# Tuning a minibinder against a flavin reductase family protein

The target is a flavin reductase family protein from Hyphomicrobiales.

Target sequence: MSEEIKDQFRQAMRRLASTVTIVTTRNKGVIAGMTASAVTSLSMAPPSLLVCVNKTAGLHPSISSTDYFCVNILRHGQDEISNAFAGKLTADQRFAVGSWGHEKSVPYLRDAQAAIFCKRATVYEHGTHSIIVGEAVELMLGHPITPLVHVDGRYSAVAPSFQG

Starting minibinder: MTEAERIFALYKKAMSANSRNGKPADPEGARAELRKQYGVTLSDAELKAVSARYDDFFDEAFLN

Here is the predicted structure of the unmutated complex.
Amino acid sequence: MSEEIKDQFRQAMRRLASTVTIVTTRNKGVIAGMTASAVTSLSMAPPSLLVCVNKTAGLHPSISSTDYFCVNILRHGQDEISNAFAGKLTADQRFAVGSWGHEKSVPYLRDAQAAIFCKRATVYEHGTHSIIVGEAVELMLGHPITPLVHVDGRYSAVAPSFQG
Amino acid sequence: MTEAERIFALYKKAMSANSRNGKPADPEGARAELRKQYGVTLSDAELKAVSARYDDFFDEAFLN
């Protein structure tokens, strides 16, 4: 693939606004988590989503081996949690940022926009990544709806809408 | 921690703070915030280097 196509693809993806998440799990007593935005709903029958995880990411061995994981949708103002889970911090250092609880032995962010607890289902492979399907089994919802957005290489927010 | 790593950590904080506070969340805005909040003055070359590194950090986190 040419370097020009890769650069244009990077620029195209910077236009794609997405909600920032932290994907978390526990494998053999060890907690793991990673900032991610490659998360999307898949189906309502059953309620399911997918997450794309680089095979070289520290989360990958854990999420590939466990029964459960959590998708933590971040709120506007939780940028520092996102930065912590995207950087080079150890798992202990990452989970020291934010207020974390546990459900089904999986860590979840107590004040997230939403915490979606998933049972891991089908795993697909493409190139450098695994596509991991999760079936939602429990959810915790935060109010009001004010998610943390990523677009054009920076954090942002959803503008208020007017009620007509 | 090296000086470069310290500057990068502070730059990330400045970008996030500016975004939250409705200030310019771009390299010049972050440079101003670094000076104001942390007493750190970046040359143009230092700003170019750290902003490029910040772009790579975000691309790695959200594209890869």
């Amino acid at each position: 693939m040419s370097e020009e196509i890769k650069d244009q693809f990077r620029q195209a993806m910077r236009r794609l606004a997405s909600t920032v998440t932290i994907v978390t799990t526990r494998n053999k007593g060890v907690i793991a988590g990673m900032t991610a935005s490659a998360v999307t709903s898949l189906s309502m029958a059953p309620p399911s989503l997918l997450v794309c995880v680089n095979k070289t990411a520290g989360l990958h061995p854990s999420i590939s081996s466990t029964d459960y994981f959590c998708v933590n949708i971040l709120r506007h103002g939780q940028d520092e949690i996102s930065n912590a889970f995207a950087g080079k911090l150890t798992a202990d250092q990452r989970f020291a940022v934010g207020s974390w609880g546990h459900e089904k032995s999986v860590p979840y962010l107590r004040d997230a926009q939403a915490a979606i607890f998933c049972k891991r289902a089908t795993v697909y492979e493409h190139g450098t990544h695994s596509i991991i399907v999760g079936e939602a089994v429990e959810l915790m919802l935060g109010h009001p709806i004010t998610p943390l957005v990523h677009v054009d290489g920076r954090y942002s927010a959803v503008a208020p809408s007017f009620q007509g | 921690m090296t000086e470069a790593e310290r500057i990068f950590a502070l730059y990330k904080k400045a970008m996030s703070a500016n975004s939250r506070n409705g200030k310019p969340a771009d390299p010049e805005g972050a440079r101003a915030e670094l000076r104001k909040q942390y007493g750190v003055t970046l040359s143009d070359a230092e700003l170019k280097a750290v902003s490029a590194r910040y772009d790579d950090f975000f691309d790695e986190a959200f594209l890869n």

All structures and effects on binding described here come from computer prediction, not laboratory measurement.

## 1. S16A and S19N

Does binding survive S16A and S19N intact?

Prediction: Yes, and it improves, so this mutant becomes the incumbent. Both positions lie in the binder's first helix. Alanine at 16 still rests against target D79 but gives up serine's hydrogen bond to target N83. Asparagine at 19 trades a hydrogen bond with the target's Y155 backbone for one with D79, and nestles against D79, Y155 and S156. Binder R20 also gains a backbone hydrogen bond with target H76. The longer amide plausibly suits the acidic D79, though neither replacement can be credited alone.

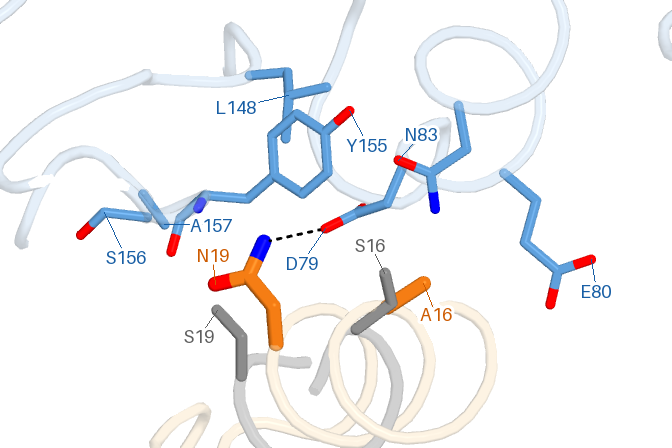
S16A and S19N near target D79, N83, Y155 and S156, with old side chains gray, new ones orange and target residues blue. These views use one predicted model apiece and draw its polar contacts as dashes; only those that persist from model to model count as bonds in the text.

## 2. F62M

Does F62M compromise recognition of the target?

Prediction: No, recognition improves, and this mutant is the new incumbent. In the binder's third helix, phenylalanine touches target V20, T35, A36, S37, H150 and Y155. Methionine keeps V20, T35, H150 and Y155, lets go of A36, and meets S37 through a backbone hydrogen bond. A flexible nonpolar chain may settle into this patch more easily than a rigid ring.

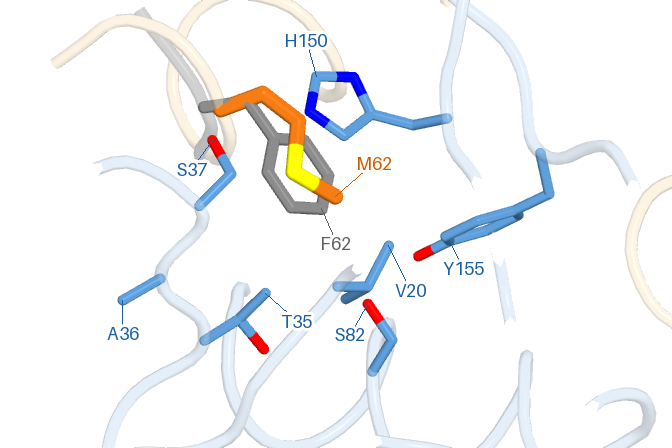
F62M among target V20, T35, S37, H150 and Y155.

## 3. F58Y and A61L

Can F58Y with A61L be regarded as beneficial for engagement of the target?

Prediction: No, it is strongly detrimental. In the incumbent's third helix, F58 lies against target H150, G153, R154 and Y155, while A61 only grazes target T35 and A86. The mutant cannot be placed reliably on the target. The added hydroxyl or the bulkier leucine may crowd the interface.

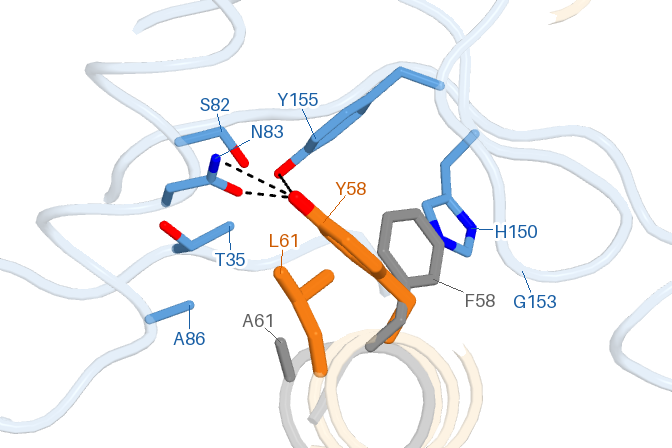
F58Y and A61L near target T35, A86, H150 and Y155.

## 4. R20Y and M62Y

Which direction does binding move with R20Y and M62Y?

Prediction: Sharply downward. Binder R20, in the first helix, normally touches target G77 and bonds with H76, while binder M62 occupies the patch around target V20 and H150. With both changed, no dependable complex emerges. Since phenylalanine is accommodated at 62, a ring alone is an unlikely cause; tyrosine's hydroxyl or the change at 20 could be responsible.

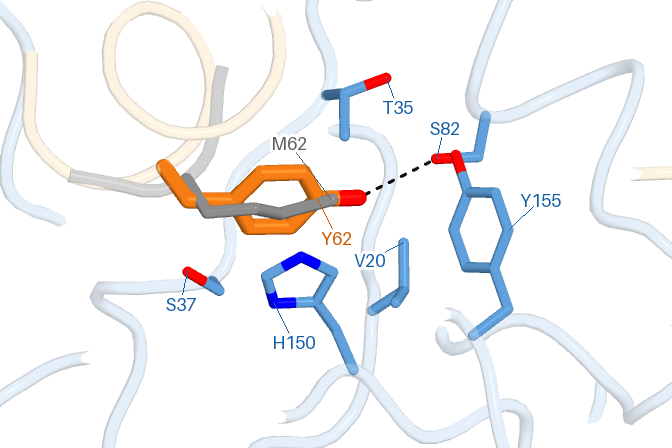
M62Y beside target V20, T35, H150 and Y155.

## 5. D59E

I need a binder at least as good as the incumbent. Does the D59E mutant clear that bar?

Prediction: Yes, it roughly matches the incumbent, which stays in place. Aspartate in the third helix forms salt bridges with target R10 and R14. Glutamate keeps its contact and salt bridge with R10 but loses R14, and binder M62 slips off target Y155. Retaining a negative charge beside these arginines may matter more than the exact pairing.

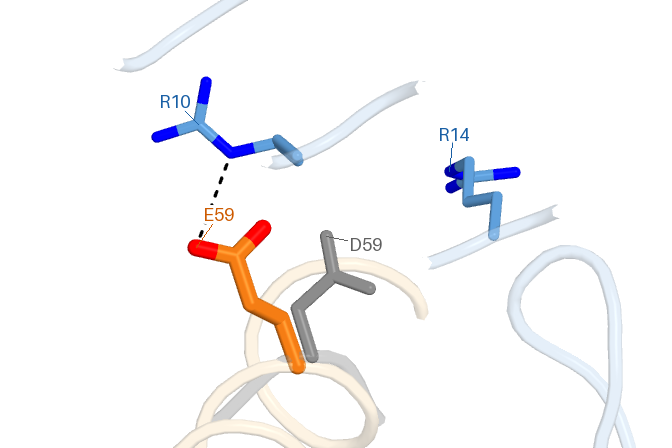
D59E facing target R10 and R14.

## 6. F57M and L63V

Does binding survive F57M and L63V intact?

Prediction: No, it weakens greatly. Both residues belong to the third helix, where F57 covers target N83 and A86, and L63 leans on target R10 and M13. The mutant's position on the target is uncertain. Losing the flat ring, shortening the leucine or introducing valine, which is less comfortable in helices, could each contribute.

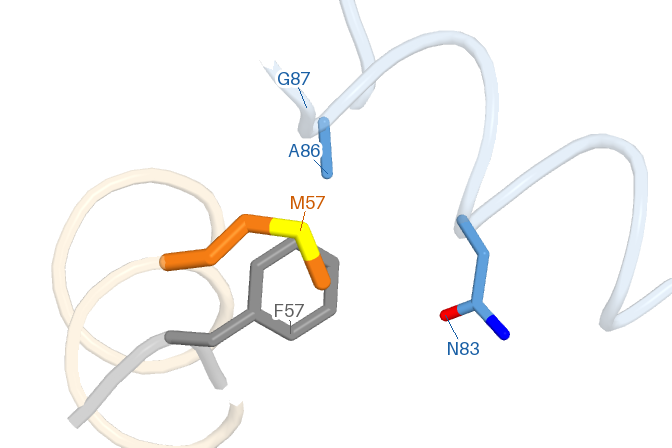
F57M near target N83, A86 and G87.

## 7. A16S and P24E

Do A16S and P24E compromise recognition of the target?

Prediction: Yes, recognition is severely compromised. Serine at 16 stays against target D79 and recovers the hydrogen bond to target N83, but binder R20 loses its bond with target H76. Position 24, in a loop, makes no consistent contact as either residue. Removing proline might loosen that loop, though the cause is unresolved. A restored hydrogen bond evidently does not guarantee a better design.

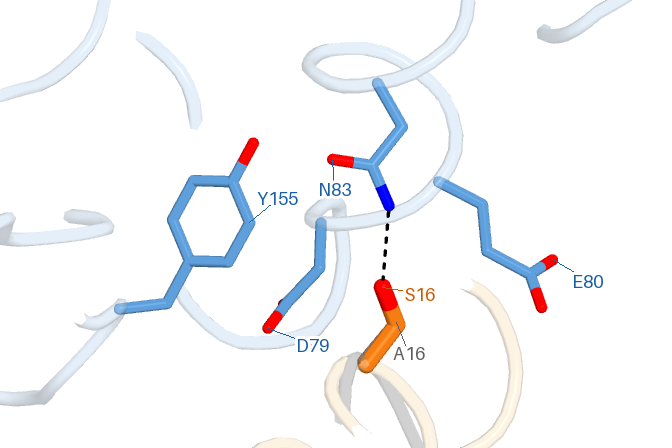
A16S near target D79, E80 and N83.

## 8. R20S and A25W

Can R20S with A25W be regarded as beneficial for engagement of the target?

Prediction: No, it is very detrimental. The incumbent's R20 meets the target loop at H76 and G77, and its loop residue A25 just brushes target R154. No trustworthy arrangement is found for the mutant. Serine may be too short to replace arginine, or tryptophan too large for its surroundings.

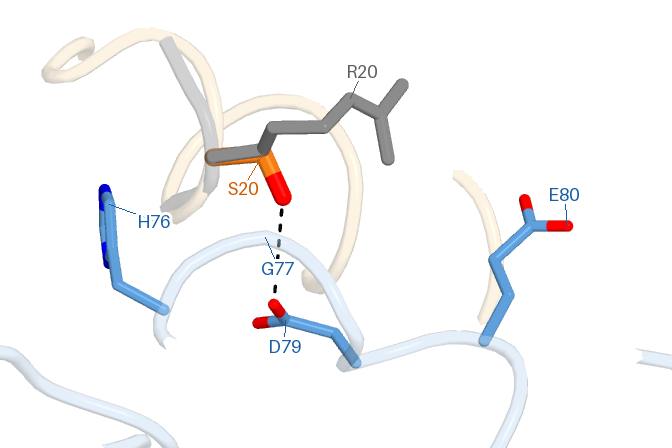
R20S near target H76, G77 and D79.

## 9. N19I and D59N

Which direction does binding move with N19I and D59N?

Prediction: Steeply downward. Binder N19 ordinarily hydrogen-bonds to target D79, and binder D59 pairs with target R10 and R14. The mutant has no reliably modelled binding mode. Isoleucine's side chain cannot hydrogen-bond and asparagine carries no charge, so polar anchors on both binding helices are probably undermined together.

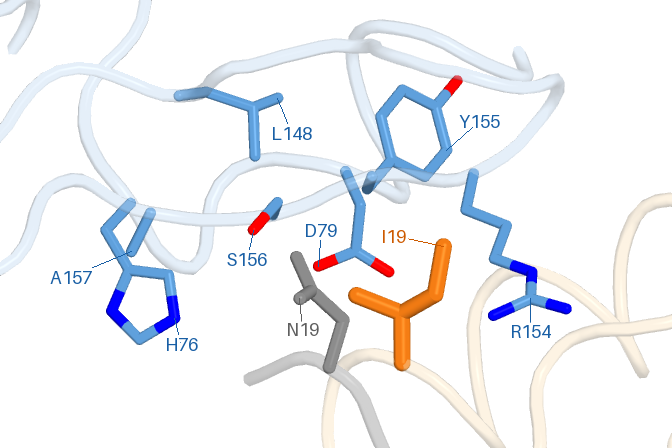
N19I among target D79, Y155 and S156.

## 10. A16K

Is the A16K mutant at least as good a binder as the incumbent?

Prediction: No, it falls far short. Alanine sits directly against target D79, and with lysine there the binder cannot be docked with confidence. A positive charge looks attractive near target D79 and E80, but the likely problem is room: this position seems too close to the target for a long side chain.

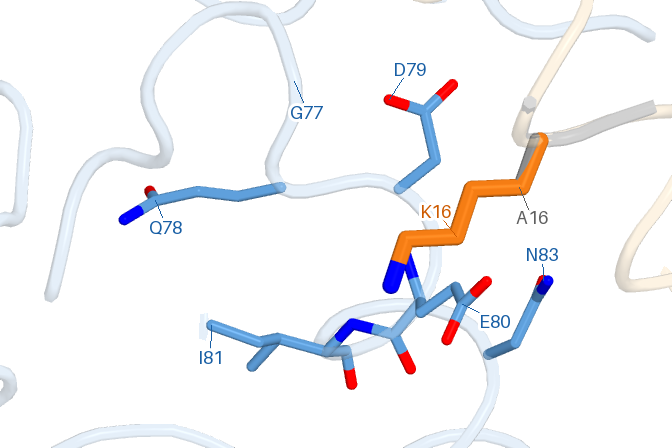
A16K overlaid on the incumbent's pose, near target D79, E80 and N83.

## 11. A16Q and F57W

Does binding survive A16Q and F57W intact?

Prediction: No, it weakens drastically. Glutamine at 16 leaves target D79, hydrogen-bonds to N83 and touches Y155. Tryptophan at 57 keeps target N83 and A86 and adds a hydrogen bond to the A86 backbone. Meanwhile binder N19 loses its hold on target D79 and its packing against Y155, bonding to the Y155 backbone instead, and binder R20 forms a salt bridge with D79. The larger side chains may displace N19 at a cost the new bonds do not repay.

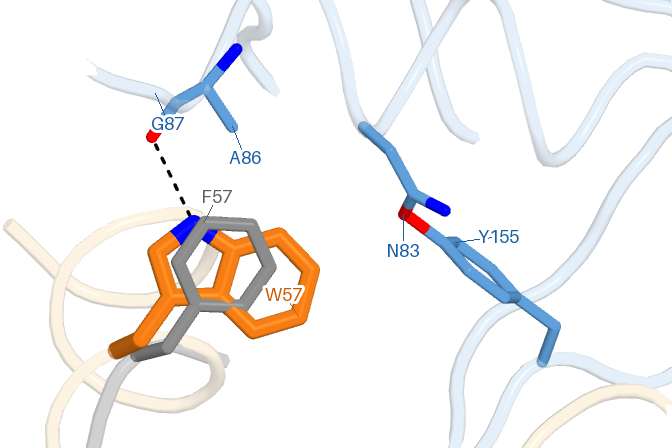
F57W beside target N83, A86 and G87.

## 12. A25L and D55S

Do A25L and D55S compromise recognition of the target?

Prediction: Yes, recognition suffers badly. Leucine in the binder's loop turns a glancing touch on target R154 into firmer packing. Position 55, in the third helix, only skims target R14 before and after. Binder M62 loses target Y155, but that also happens harmlessly with D59E, so the contacts do not explain the drop.

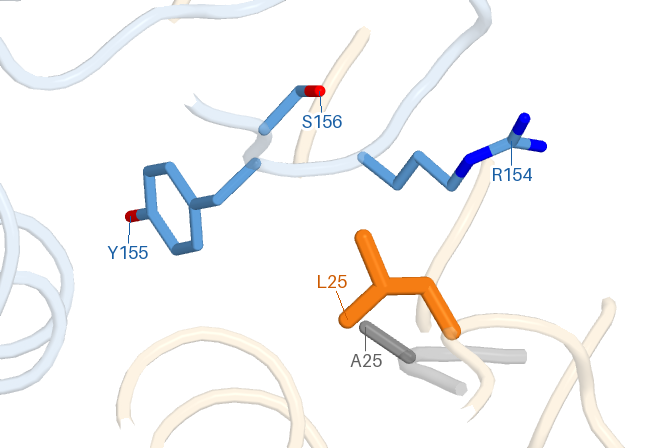
A25L near target R154, Y155 and S156.

## 13. R20K and Y54Q

Can R20K with Y54Q be regarded as beneficial for engagement of the target?

Prediction: No, it is highly detrimental. Binder R20 adjoins target H76 and G77, while Y54, in the third helix, lightly touches target G153 and Y155. The mutant yields no convincing complex. Lysine preserves the charge, so either arginine's particular shape matters or the tyrosine contributes more than its faint contacts suggest, perhaps to the binder's own fold.

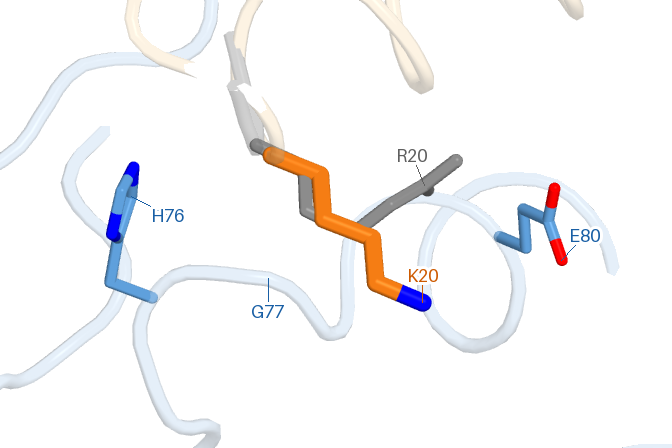
R20K near target H76, G77 and E80.

## 14. F57M and F58V

Which direction does binding move with F57M and F58V?

Prediction: Far downward. These neighboring binder rings cover target N83 and A86 on one side and H150, G153, R154 and Y155 on the other. Without them, the placement of the binder is unreliable. Valine may be too short to span its patch, but F57M also appears in mutant 6, which fares similarly, and is equally suspect.

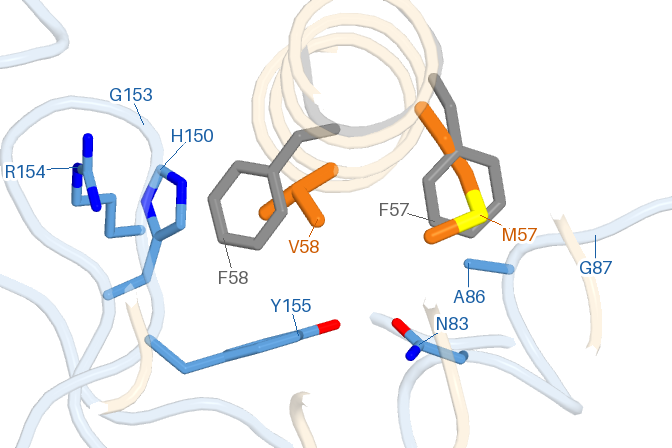
F57M and F58V near target N83, A86, H150 and Y155.

## 15. F57Y

I need a binder no worse than the incumbent. Does the F57Y mutant clear that bar?

Prediction: No, it misses by a wide margin. Tyrosine still lies against target A86, but it hydrogen-bonds to N83 where phenylalanine packs against it. Since the hydroxyl is the only change, the site appears to prefer a plain nonpolar ring, although this modest contact shift does not account for so large a loss.

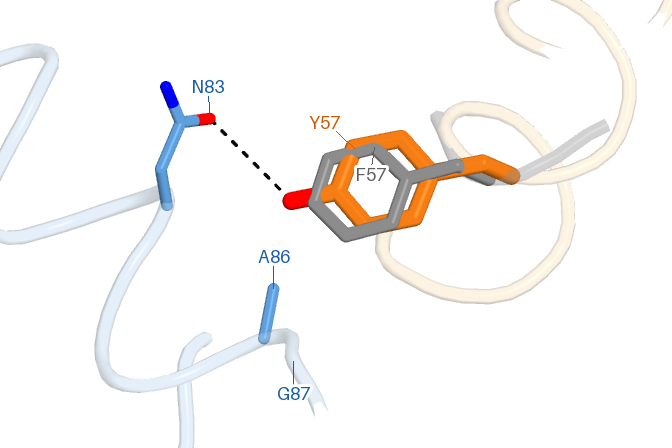
F57Y beside target N83 and A86.

## 16. F58M

Does binding survive F58M intact?

Prediction: Yes, and it improves, making this mutant the incumbent. Methionine retains phenylalanine's contacts with target G153, R154 and Y155 and drops H150. The gain comes without a new partner, which suggests a better fit: a slender, unbranched chain may follow this surface more comfortably while still reaching across it.

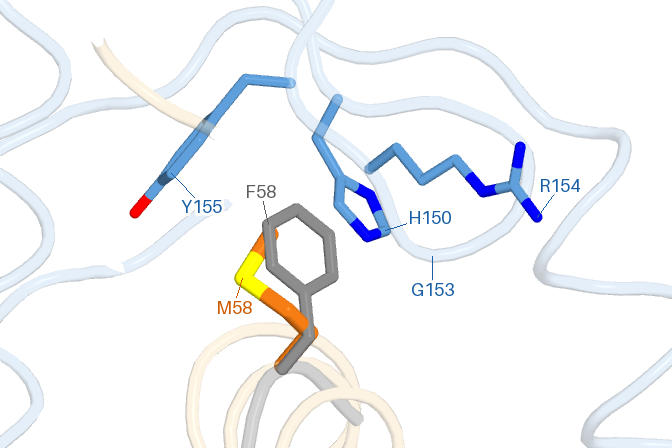
F58M against target H150, G153, R154 and Y155.

## 17. K13E and M58W

Do K13E and M58W compromise recognition of the target?

Prediction: Yes, recognition is heavily compromised. In the first helix, K13 forms a salt bridge with target E80; glutamate loses it and merely grazes target N83. Tryptophan at 58 keeps target Y155 but exchanges G153 and R154 for A86 and H150. Binder F57 shifts from target N83 to G87, and binder M62 loses target T35 and Y155. Both charge repulsion and crowding by the large ring are plausible causes.

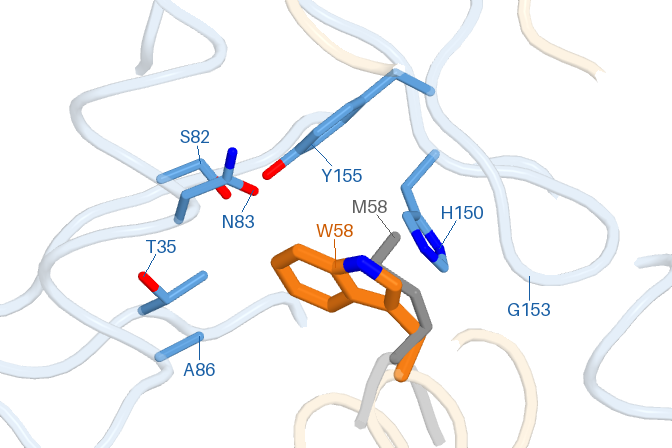
M58W among target A86, H150, G153 and Y155.

## 18. N19I

Can N19I on its own be regarded as beneficial for engagement of the target?

Prediction: No, it is deeply detrimental. Isoleucine touches only target Y155, abandoning D79 and S156. The losses spread along the first helix: binder K13 parts from target E80, binder A16 from target D79, and binder R20 from target H76. Asparagine's bond to D79 therefore seems to help seat the whole helix.

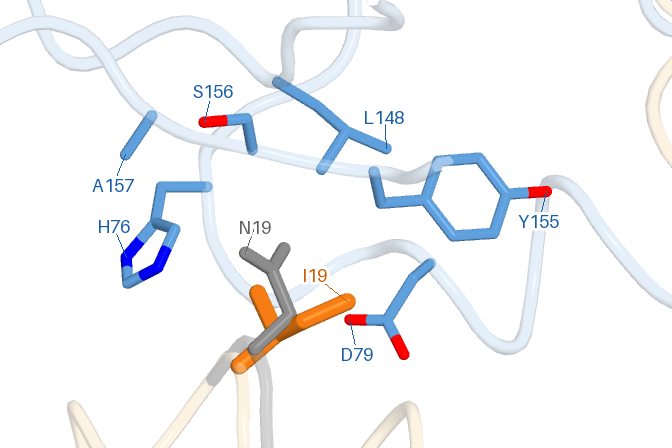
N19I near target H76, D79, Y155 and S156.

## 19. D26W and M62T

Which direction does binding move with D26W and M62T?

Prediction: Strongly downward. In the binder's loop, D26 brushes target R154, whereas tryptophan finds no lasting partner. Threonine at 62 retains only target H150, losing V20, T35, S37 and Y155. The binder's terminal N64 also loses its side-chain hydrogen bond to target N54 and its backbone bond to target H129. Threonine is probably too short to anchor this end, though D26W may share the blame.

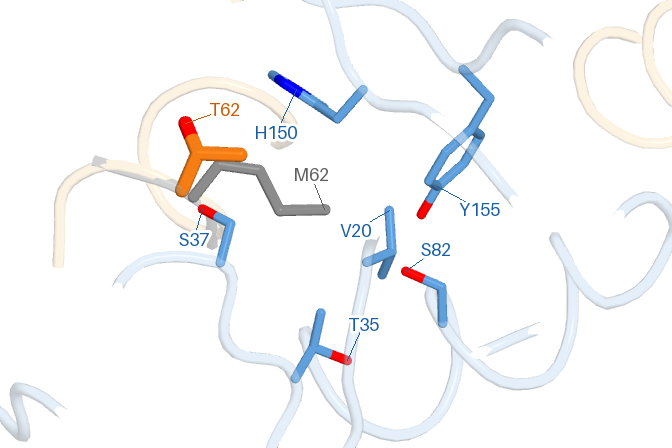
M62T among target V20, T35, H150 and Y155.

## What this target wants from a binder

The best design is mutant 16, which carries S16A, S19N, F58M and F62M. It is predicted to bind far better than the starting design, with a confidently modelled interface.

Final sequence: MTEAERIFALYKKAMAANNRNGKPADPEGARAELRKQYGVTLSDAELKAVSARYDDFMDEAMLN

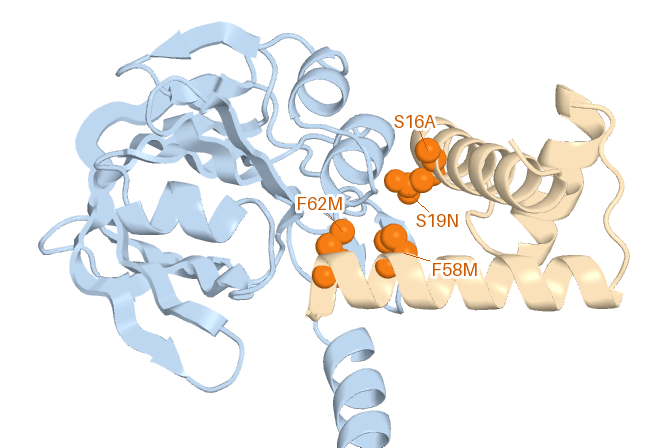
The final complex, with the target pale blue, the binder pale orange and side chains that differ from the start as orange spheres.

On the binder's first helix, the predictions favor a small residue at 16 and asparagine at 19, both meeting target D79. Around them, K12 rests against target N83, K13 pairs with target E80, and R20 meets target H76 and G77. Every mutant replacing K13 or R20 fares much worse, though each carries a second change.

On the third helix, they favor phenylalanine at 57 over target N83 and A86, and flexible, nonpolar methionines at 58 and 62, flanking target Y155. Either acidic residue serves at 59, facing target R10. Binder L63 covers target R10 and M13, and binder N64 hydrogen-bonds to target N54 and H129.

The clearest things to avoid, each tested alone, are lysine at 16, isoleucine at 19 and tyrosine at 57. Paired replacements also caution against tyrosine, tryptophan or valine at 58, tyrosine or threonine at 62, and changes to loop positions 24 to 26. Overall, the predictions favor side chains that fit while preserving the polar anchors, over extra bulk or an additional hydrogen bond.